Nanobody variants against a DUF2442 domain-containing protein

The target was a DUF2442 domain-containing protein from the Bacteroidota/Chlorobiota group.

Target sequence: MKQTAVISIKTVTYHEPYFITFRFSDGLVRTVDFGPFLRTAKNPMTKKYLDTKLFKNFAIEHGDIVWNDYELCFPIWDLYEGSI

Starting nanobody, numbered sequentially along the chain: QVQLQESGGGLVQAGGSLRLSCTTSGFTSSWKAISWFRQAPGEEREFVGAILLSIDGTDYADSVEGRFTISRDNAKNTFYLQMNSLKTEDTAVYYCARMKPDGMFINLERNYDVWGQGTQVTVSS

Predicted structure:
Amino acid sequence: MKQTAVISIKTVTYHEPYFITFRFSDGLVRTVDFGPFLRTAKNPMTKKYLDTKLFKNFAIEHGDIVWNDYELCFPIWDLYEGSI
Amino acid sequence: QVQLQESGGGLVQAGGSLRLSCTTSGFTSSWKAISWFRQAPGEEREFVGAILLSIDGTDYADSVEGRFTISRDNAKNTFYLQMNSLKTEDTAVYYCARMKPDGMFINLERNYDVWGQGTQVTVSS
């Protein structure tokens, strides 16, 4: 029996101010508004990403979305399941 | 109290087109998104597409990308789902829904708090 391959992020599309559309390796698409997360964060090192210049400057590393050398990141499974 | 009403469903042959309407009971200027979902018999409700009102954009499920288009007519408080190149697998009850203000995931039904009653679309071969 073949099992599902490891899920990774294949592409991302950013839309101002805090929307990101993720396309995963199995074809699943998730569009996420990070605004509520950022606005309710209490940690200043997280809240600084309300500045859209910082927020849009992300990268895909090892199939994960990351900011500033993992200062901000989200587990891929939480994005995939919508469990943030 | 907010209400949504779908209309425009019916029987259409494969390859044909159909336009669904979703009429709202009031102004939508503060809403984050309105989305279309569909449910085939014995299936879970699945995301079809969204219009993101706060950023004036659209997003679609892979299965309908390029064939379906969401638009709006602010004068009539109405949102449309234009369905082209219909396939038998598009047969379903179609629902429109309003996204919760604090929702994060556009394509997850649990992020939607107001739903219409649904309209049946049947695509014959």
């Amino acid at each position: 029996m073949k099992q599902t391959a490891v899920i990774s992020i294949k592409t991302v599309t950013y839309h101002e101010p805090y929307f990101i559309t993720f396309r995963f390796s199995d074809g699943l698409v998730r569009t996420v508004d990070f605004g509520p997360f950022l606005r309710t964060a209490k940690n200043p090192m997280t809240k600084k990403y309300l500045d859209t210049k910082l927020f849009k400057n992300f990268a895909i590393e090892h199939g994960d979305i990351v900011w500033n050398d993992y200062e901000l990141c989200f587990p891929i499974w939480d994005l995939y399941e919508g469990s943030i | 109290q907010v209400q949504l009403q779908e209309s425009g469903g019916g029987l259409v042959q494969a390859g044909g087109s159909l336009r669904l309407s979703c009429t709202t009971s009031g102004f939508t200027s503060s809403w984050k998104a309105i989305s279309w979902f569909r449910q085939a018999p014995g299936e879970e409700r699945e995301f079809v597409g969204a219009i993101l009102l706060s950023i004036d954009g659209t997003d679609y499920a892979d299965s309908v990308e390029g064939r379906f288009t969401i638009s709006r007519d602010n004068a009539k408080n109405t949102f449309y789902l234009q369905m082209n190149s219909l396939k038998t697998e598009d047969t379903a009850v179609y629902y429109c829904a309003r996204m919760k203000p604090d929702g994060m995931f556009i394509n997850l039904e649990r992020n939607y708090d107001v739903w219409g009653q649904g309209t049946q679309v049947t695509v014959s071969s």

All structures and outcomes here reflect a computational view of the interface, not laboratory measurements.

When introduced into the starting nanobody, I55P had essentially no effect on predicted binding. In CDR2, Ile55 had rested against target His15 and Phe19, whereas proline lay against target Glu16. The new contact may have offset the lost ones, or those may have contributed little. The starting design remained the parent sequence.

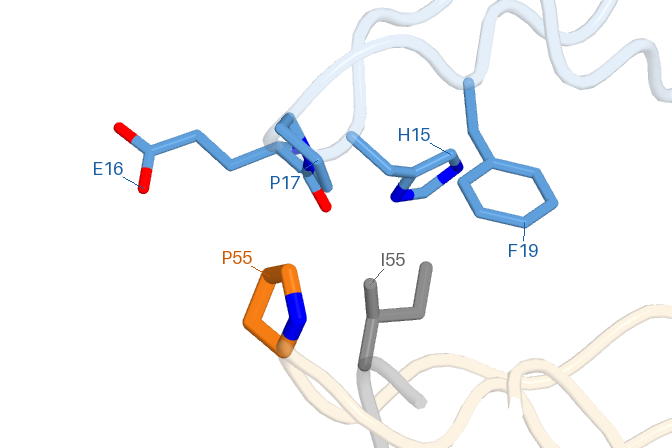
I55P beside target His15, Glu16 and Phe19, with the old side chain gray, the new one orange and target residues blue. Only one of the repeated predictions is pictured each time, with dashes for its possible hydrogen bonds; only those that persist from model to model count as bonds in the text.

Following M104F, predicted binding was greatly reduced. Met104 in CDR3 had nestled among target Val32, Phe34, Pro36, Phe37 and Ile84, its backbone hydrogen-bonded to that of target Asp33. The variant could not be placed reliably on the target. A flexible methionine may fit this hydrophobic patch in a way a rigid ring cannot, and Met104 was kept.

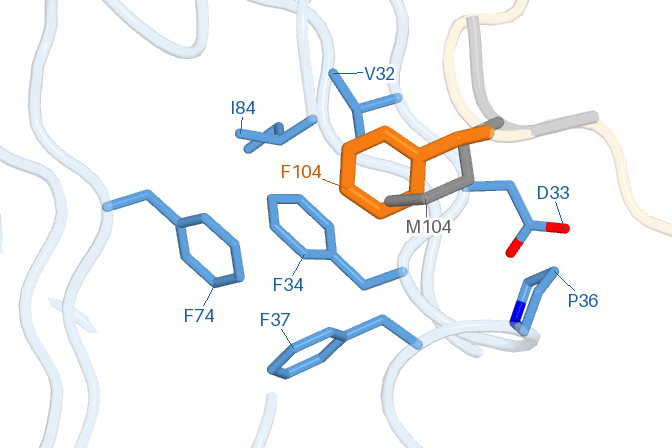
M104F among target Val32, Asp33, Phe34, Pro36, Phe37 and Ile84.

For binding to the target, G57L was predicted to be beneficial. Gly57 in CDR2 had made no consistent contact, while leucine reached target His15, and binder Phe105 also gained packing against target Arg30. Covering the histidine ring with a nonpolar side chain probably extended the interface. This variant became the parent sequence.

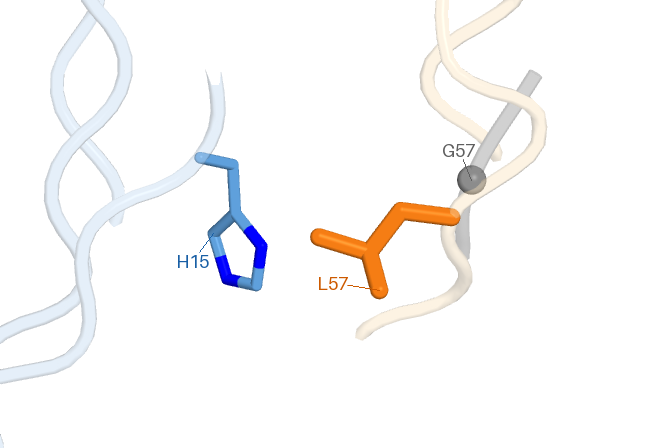
G57L beside target His15.

The G103V variant was expected to bind more weakly than the parent sequence. Glycine and valine at this CDR3 position both only grazed target Asp33 and Pro36. Nearby, binder Met104 gained packing against target Asp33, but binder Leu108 lost its contact with target Arg30. Glycine allows backbone angles that valine disfavors, so the substitution may have strained the loop. It was not retained.

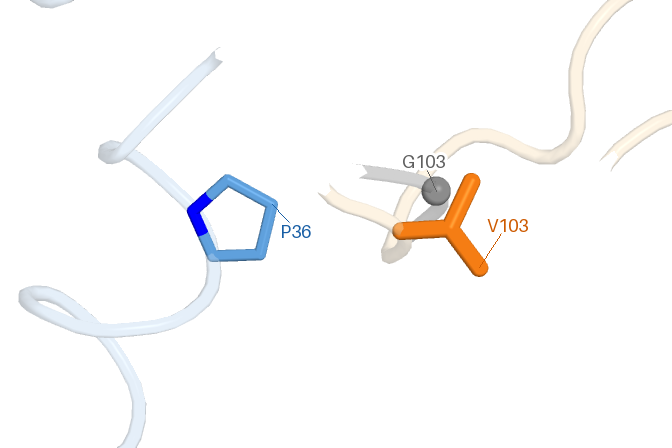
G103V beside target Pro36.

When introduced into the parent sequence, L57I made little difference to computed binding. Isoleucine lay against target His15 just as leucine had, suggesting that this CDR2 contact depended more on nonpolar bulk than on where the side chain branched. Leu57 stayed.

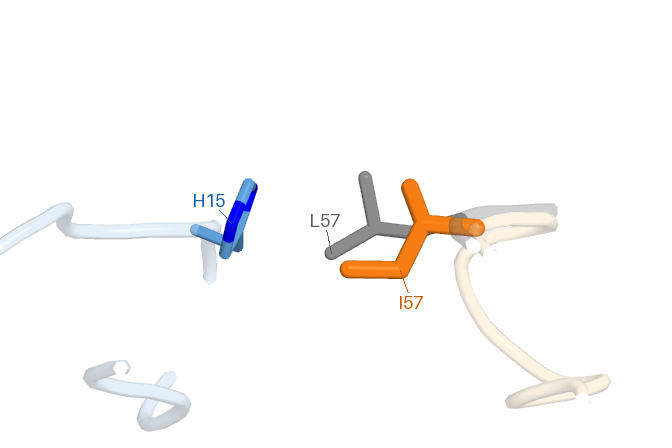
L57I beside target His15.

Following L52I, modelled binding was enhanced. Both isomers at this CDR2 position contacted target Phe19, and the visible change came in CDR3, where binder Asn107 gained a hydrogen bond to target Arg30. Isoleucine may have fitted the aromatic ring better or steadied the neighboring loops, although its own contacts did not reveal the cause. The substitution was carried forward with G57L.

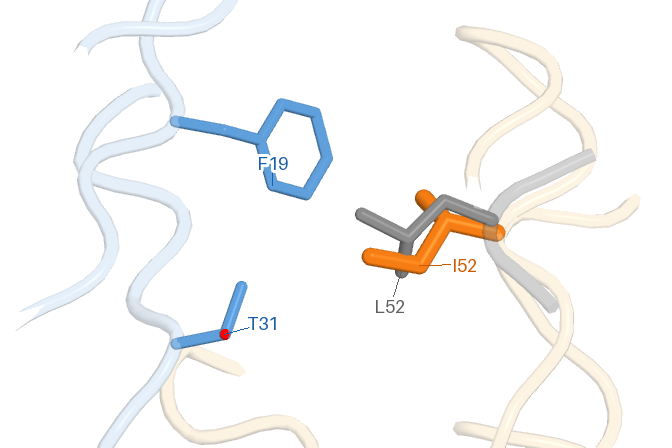
L52I beside target Phe19 and Thr31.

For predicted binding, I52R was very harmful. Ile52 had provided a nonpolar partner for target Phe19, and with arginine no dependable arrangement of the complex emerged. A long, charged side chain was probably difficult to bury where leucine and isoleucine had both fitted. The parent sequence kept Ile52.

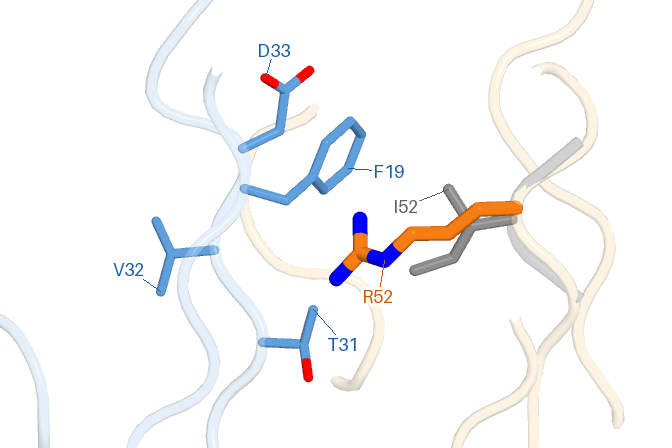
I52R overlaid on the parent's pose, with target Phe19, Thr31, Val32 and Asp33.

The L57I variant, now made with Ile52 present, was expected to bind on par with the parent sequence. Either side chain again met target His15, so the change elsewhere in CDR2 had apparently created no preference between them. Leucine was retained.

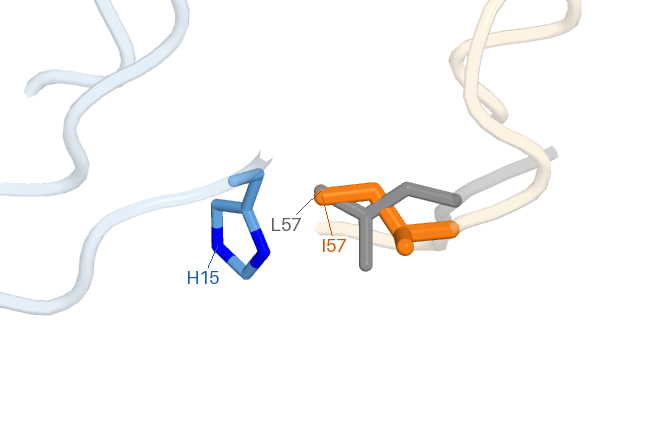
L57I in the Ile52 background, beside target His15.

When introduced into this parent sequence, M104F severely impaired predicted binding. Phe104 preserved the backbone hydrogen bond with target Asp33 and the packing against target Val32, Phe34 and Ile84, but lost methionine's contacts with target Pro36 and Phe37. The ring seemed unable to reach that part of the target's helix as the pliable methionine chain did. The substitution was discarded.

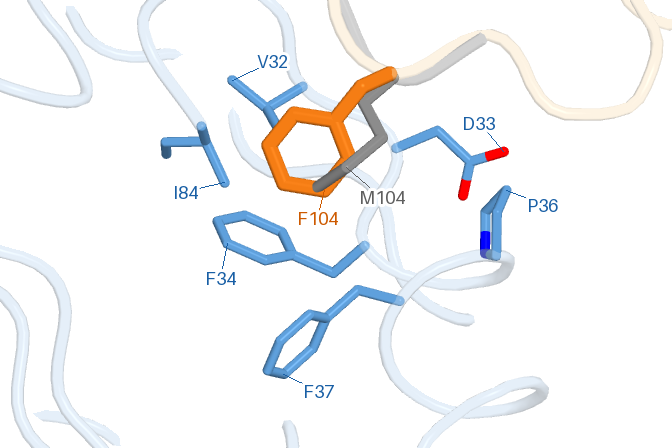
M104F in the Ile52 and Leu57 background, among target Val32, Asp33, Phe34, Pro36, Phe37 and Ile84.

Following N107Q, computed binding was enhanced. Asn107 in CDR3 had leaned on target Arg30 and hydrogen-bonded to it and to the backbone of target Val29. Gln107 packed against both target Arg30 and Thr31 and moved its hydrogen bonding to the side chain and backbone of Thr31. Binder Arg110 also gained a hydrogen bond to the backbone of target Glu81. The extra methylene probably placed the amide better along the target strand. Gln107 joined Ile52 and Leu57 in the parent sequence.

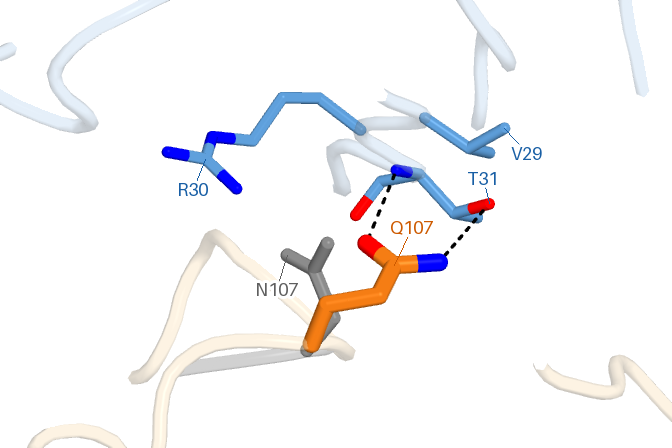
N107Q alongside target Val29, Arg30 and Thr31.

For binding to the target, K32G was predicted to be harmful. Lys32 in CDR1 had lain against target Phe19 and Asp33 and formed a salt bridge with the aspartate, whereas glycine made no lasting contact. Those interactions appeared to outweigh any repulsion between the lysine and nearby target Arg39, though glycine may also have loosened the loop. Lys32 was kept.

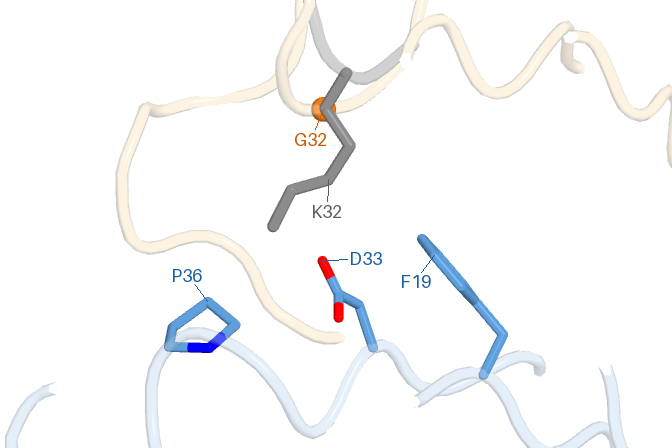
K32G beside target Phe19, Asp33 and Pro36.

The R110Y variant was expected to bind about as well as the parent sequence. Arg110 in CDR3 had hydrogen-bonded to the backbone at target Glu81 and Gly82, and tyrosine maintained only the bond to Gly82. This suggested that a side chain able to hydrogen-bond was enough here, even without a positive charge. The parent sequence was unchanged.

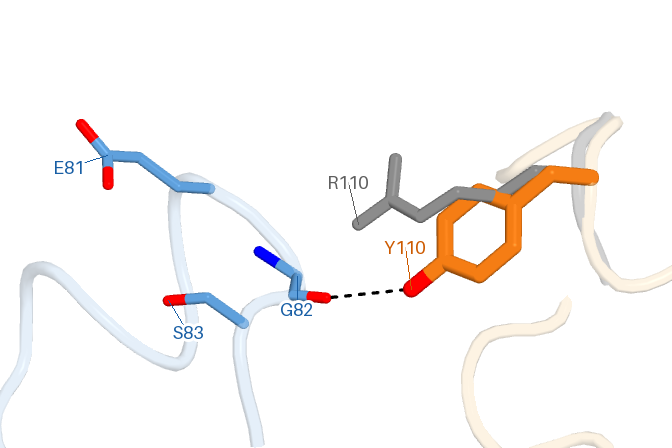
R110Y beside target Glu81, Gly82 and Ser83.

When introduced into the parent sequence, I106F sharply impaired modelled binding. Ile106 in CDR3 had sat against target Thr31, with a hydrogen bond joining their backbones. Phenylalanine touched target Phe19, Thr31 and Asp33 but lacked that bond. Binder Ile52 gained packing against Thr31, and binder Asp59 a hydrogen bond to its backbone. However, binder Lys32 no longer packed against Phe19 and Asp33, and the salt bridge from framework Asp62 to target Arg23 disappeared. The bulky ring probably displaced its neighbors and disturbed the backbone pairing, so that the added contacts did not compensate. Ile106 stayed.

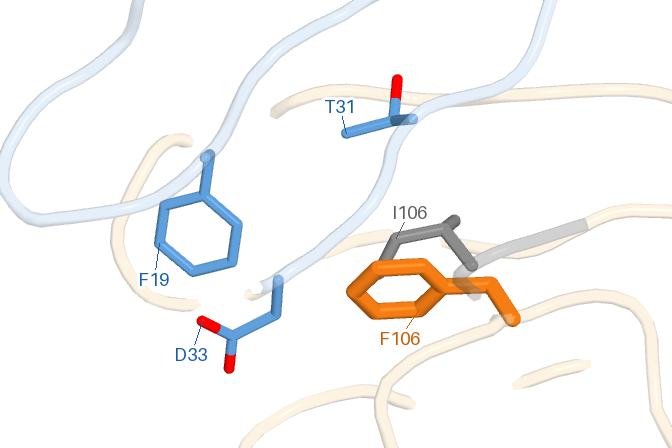
I106F beside target Phe19, Thr31 and Asp33.

Following M104F in the Gln107 background, predicted binding was again greatly reduced. Phenylalanine held on to target Val32, Asp33, Phe34 and Ile84 but missed Pro36 and Phe37. Binder Arg110 lost its bond to the backbone of target Glu81, and binder Lys32 no longer sat close to target Arg39. Any relief of charge repulsion seemed minor beside the poorer hydrophobic fit, and methionine was retained.

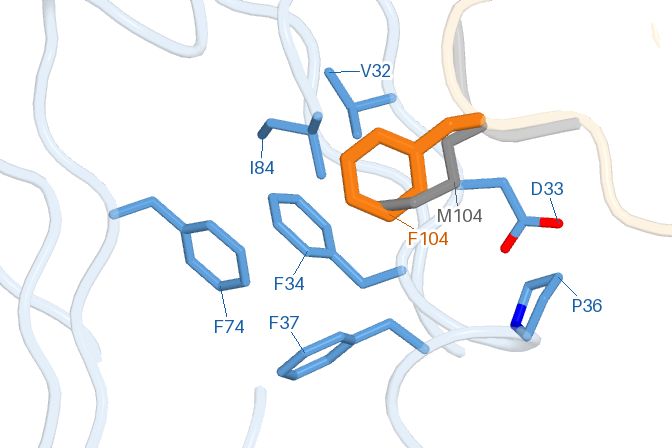
M104F in the Gln107 background, among target Val32, Asp33, Phe34, Pro36, Phe37 and Ile84.

For computed binding, I55F was harmful. Phenylalanine exchanged the contacts of Ile55 with target His15 and Phe19 for packing against target Glu16. Proline had made the same exchange without penalty in the starting design, so that alone did not explain the result. Here binder Leu108 also lost target Arg30, and binder Arg110 its bond to target Glu81, suggesting that the larger ring shifted how the nanobody sat. The substitution was not kept.

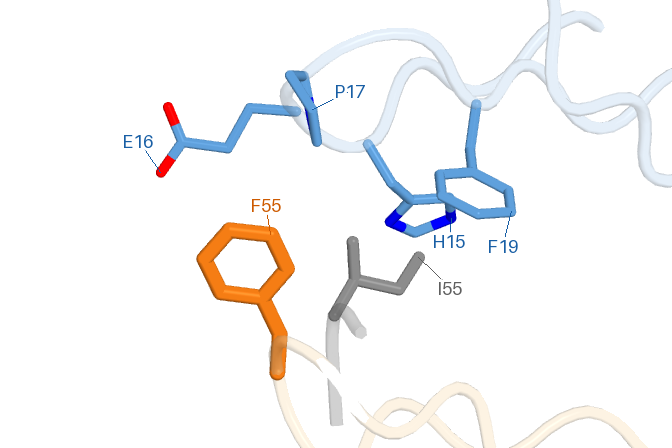
I55F beside target His15, Glu16, Pro17 and Phe19.

The L108S variant was expected to bind far more weakly than the parent sequence. Leu108 in CDR3 had rested on target Arg30, while serine only brushed target Arg30 and Gly82, and binder Arg110 lost its hydrogen bond to the backbone of target Glu81. Leucine probably covered the nonpolar stretch of the Arg30 side chain and braced this end of CDR3, which a small polar residue could not do. Leu108 was retained.

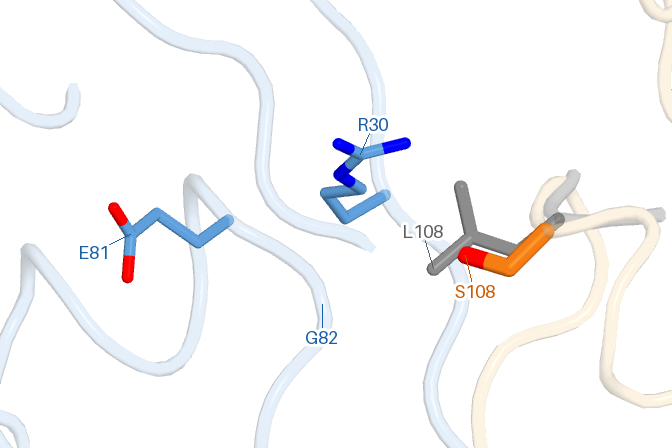
L108S beside target Arg30, Glu81 and Gly82.

The best variant overall combined L52I, G57L and N107Q. Its interface was modelled with confidence, and its predicted binding was far better than that of the starting nanobody.

Final sequence: QVQLQESGGGLVQAGGSLRLSCTTSGFTSSWKAISWFRQAPGEEREFVGAIILSIDLTDYADSVEGRFTISRDNAKNTFYLQMNSLKTEDTAVYYCARMKPDGMFIQLERNYDVWGQGTQVTVSS

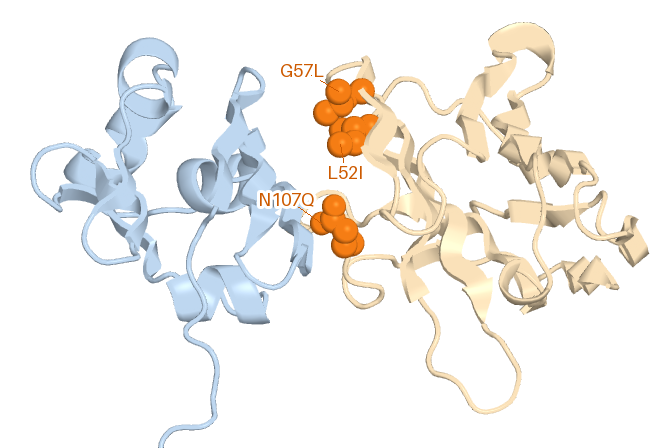
The final complex, with the target pale blue, the nanobody pale orange and the side chains of binder Ile52, Leu57 and Gln107 as orange spheres.

Taken together, the predictions favored a CDR3 that ran along the target strand from Arg30 to Asp33, pairing with its backbone through binder positions 104 and 106. They favored flexible methionine at 104 to reach target Pro36 and Phe37, compact isoleucine at 106, the longer amide of glutamine at 107 for target Thr31, and nonpolar leucine at 108 against target Arg30. Glycine was preferred to valine at 103, while 110 accepted arginine or tyrosine as a partner for the target backbone. Binder Phe105 covered target Val32, Leu79 and Ile84, and binder Asp59 and Asp62 made polar contacts with target Thr31 and Arg23, but these positions were never varied.

Outside CDR3, the predictions favored lysine at binder position 32 opposite target Asp33, and medium-sized aliphatic side chains facing target His15 and Phe19: isoleucine at 52, isoleucine or proline at 55, and leucine or isoleucine at 57. They argued against phenylalanine at 55 or glycine at 32, and most strongly against phenylalanine at 104 or 106, arginine at 52 and serine at 108.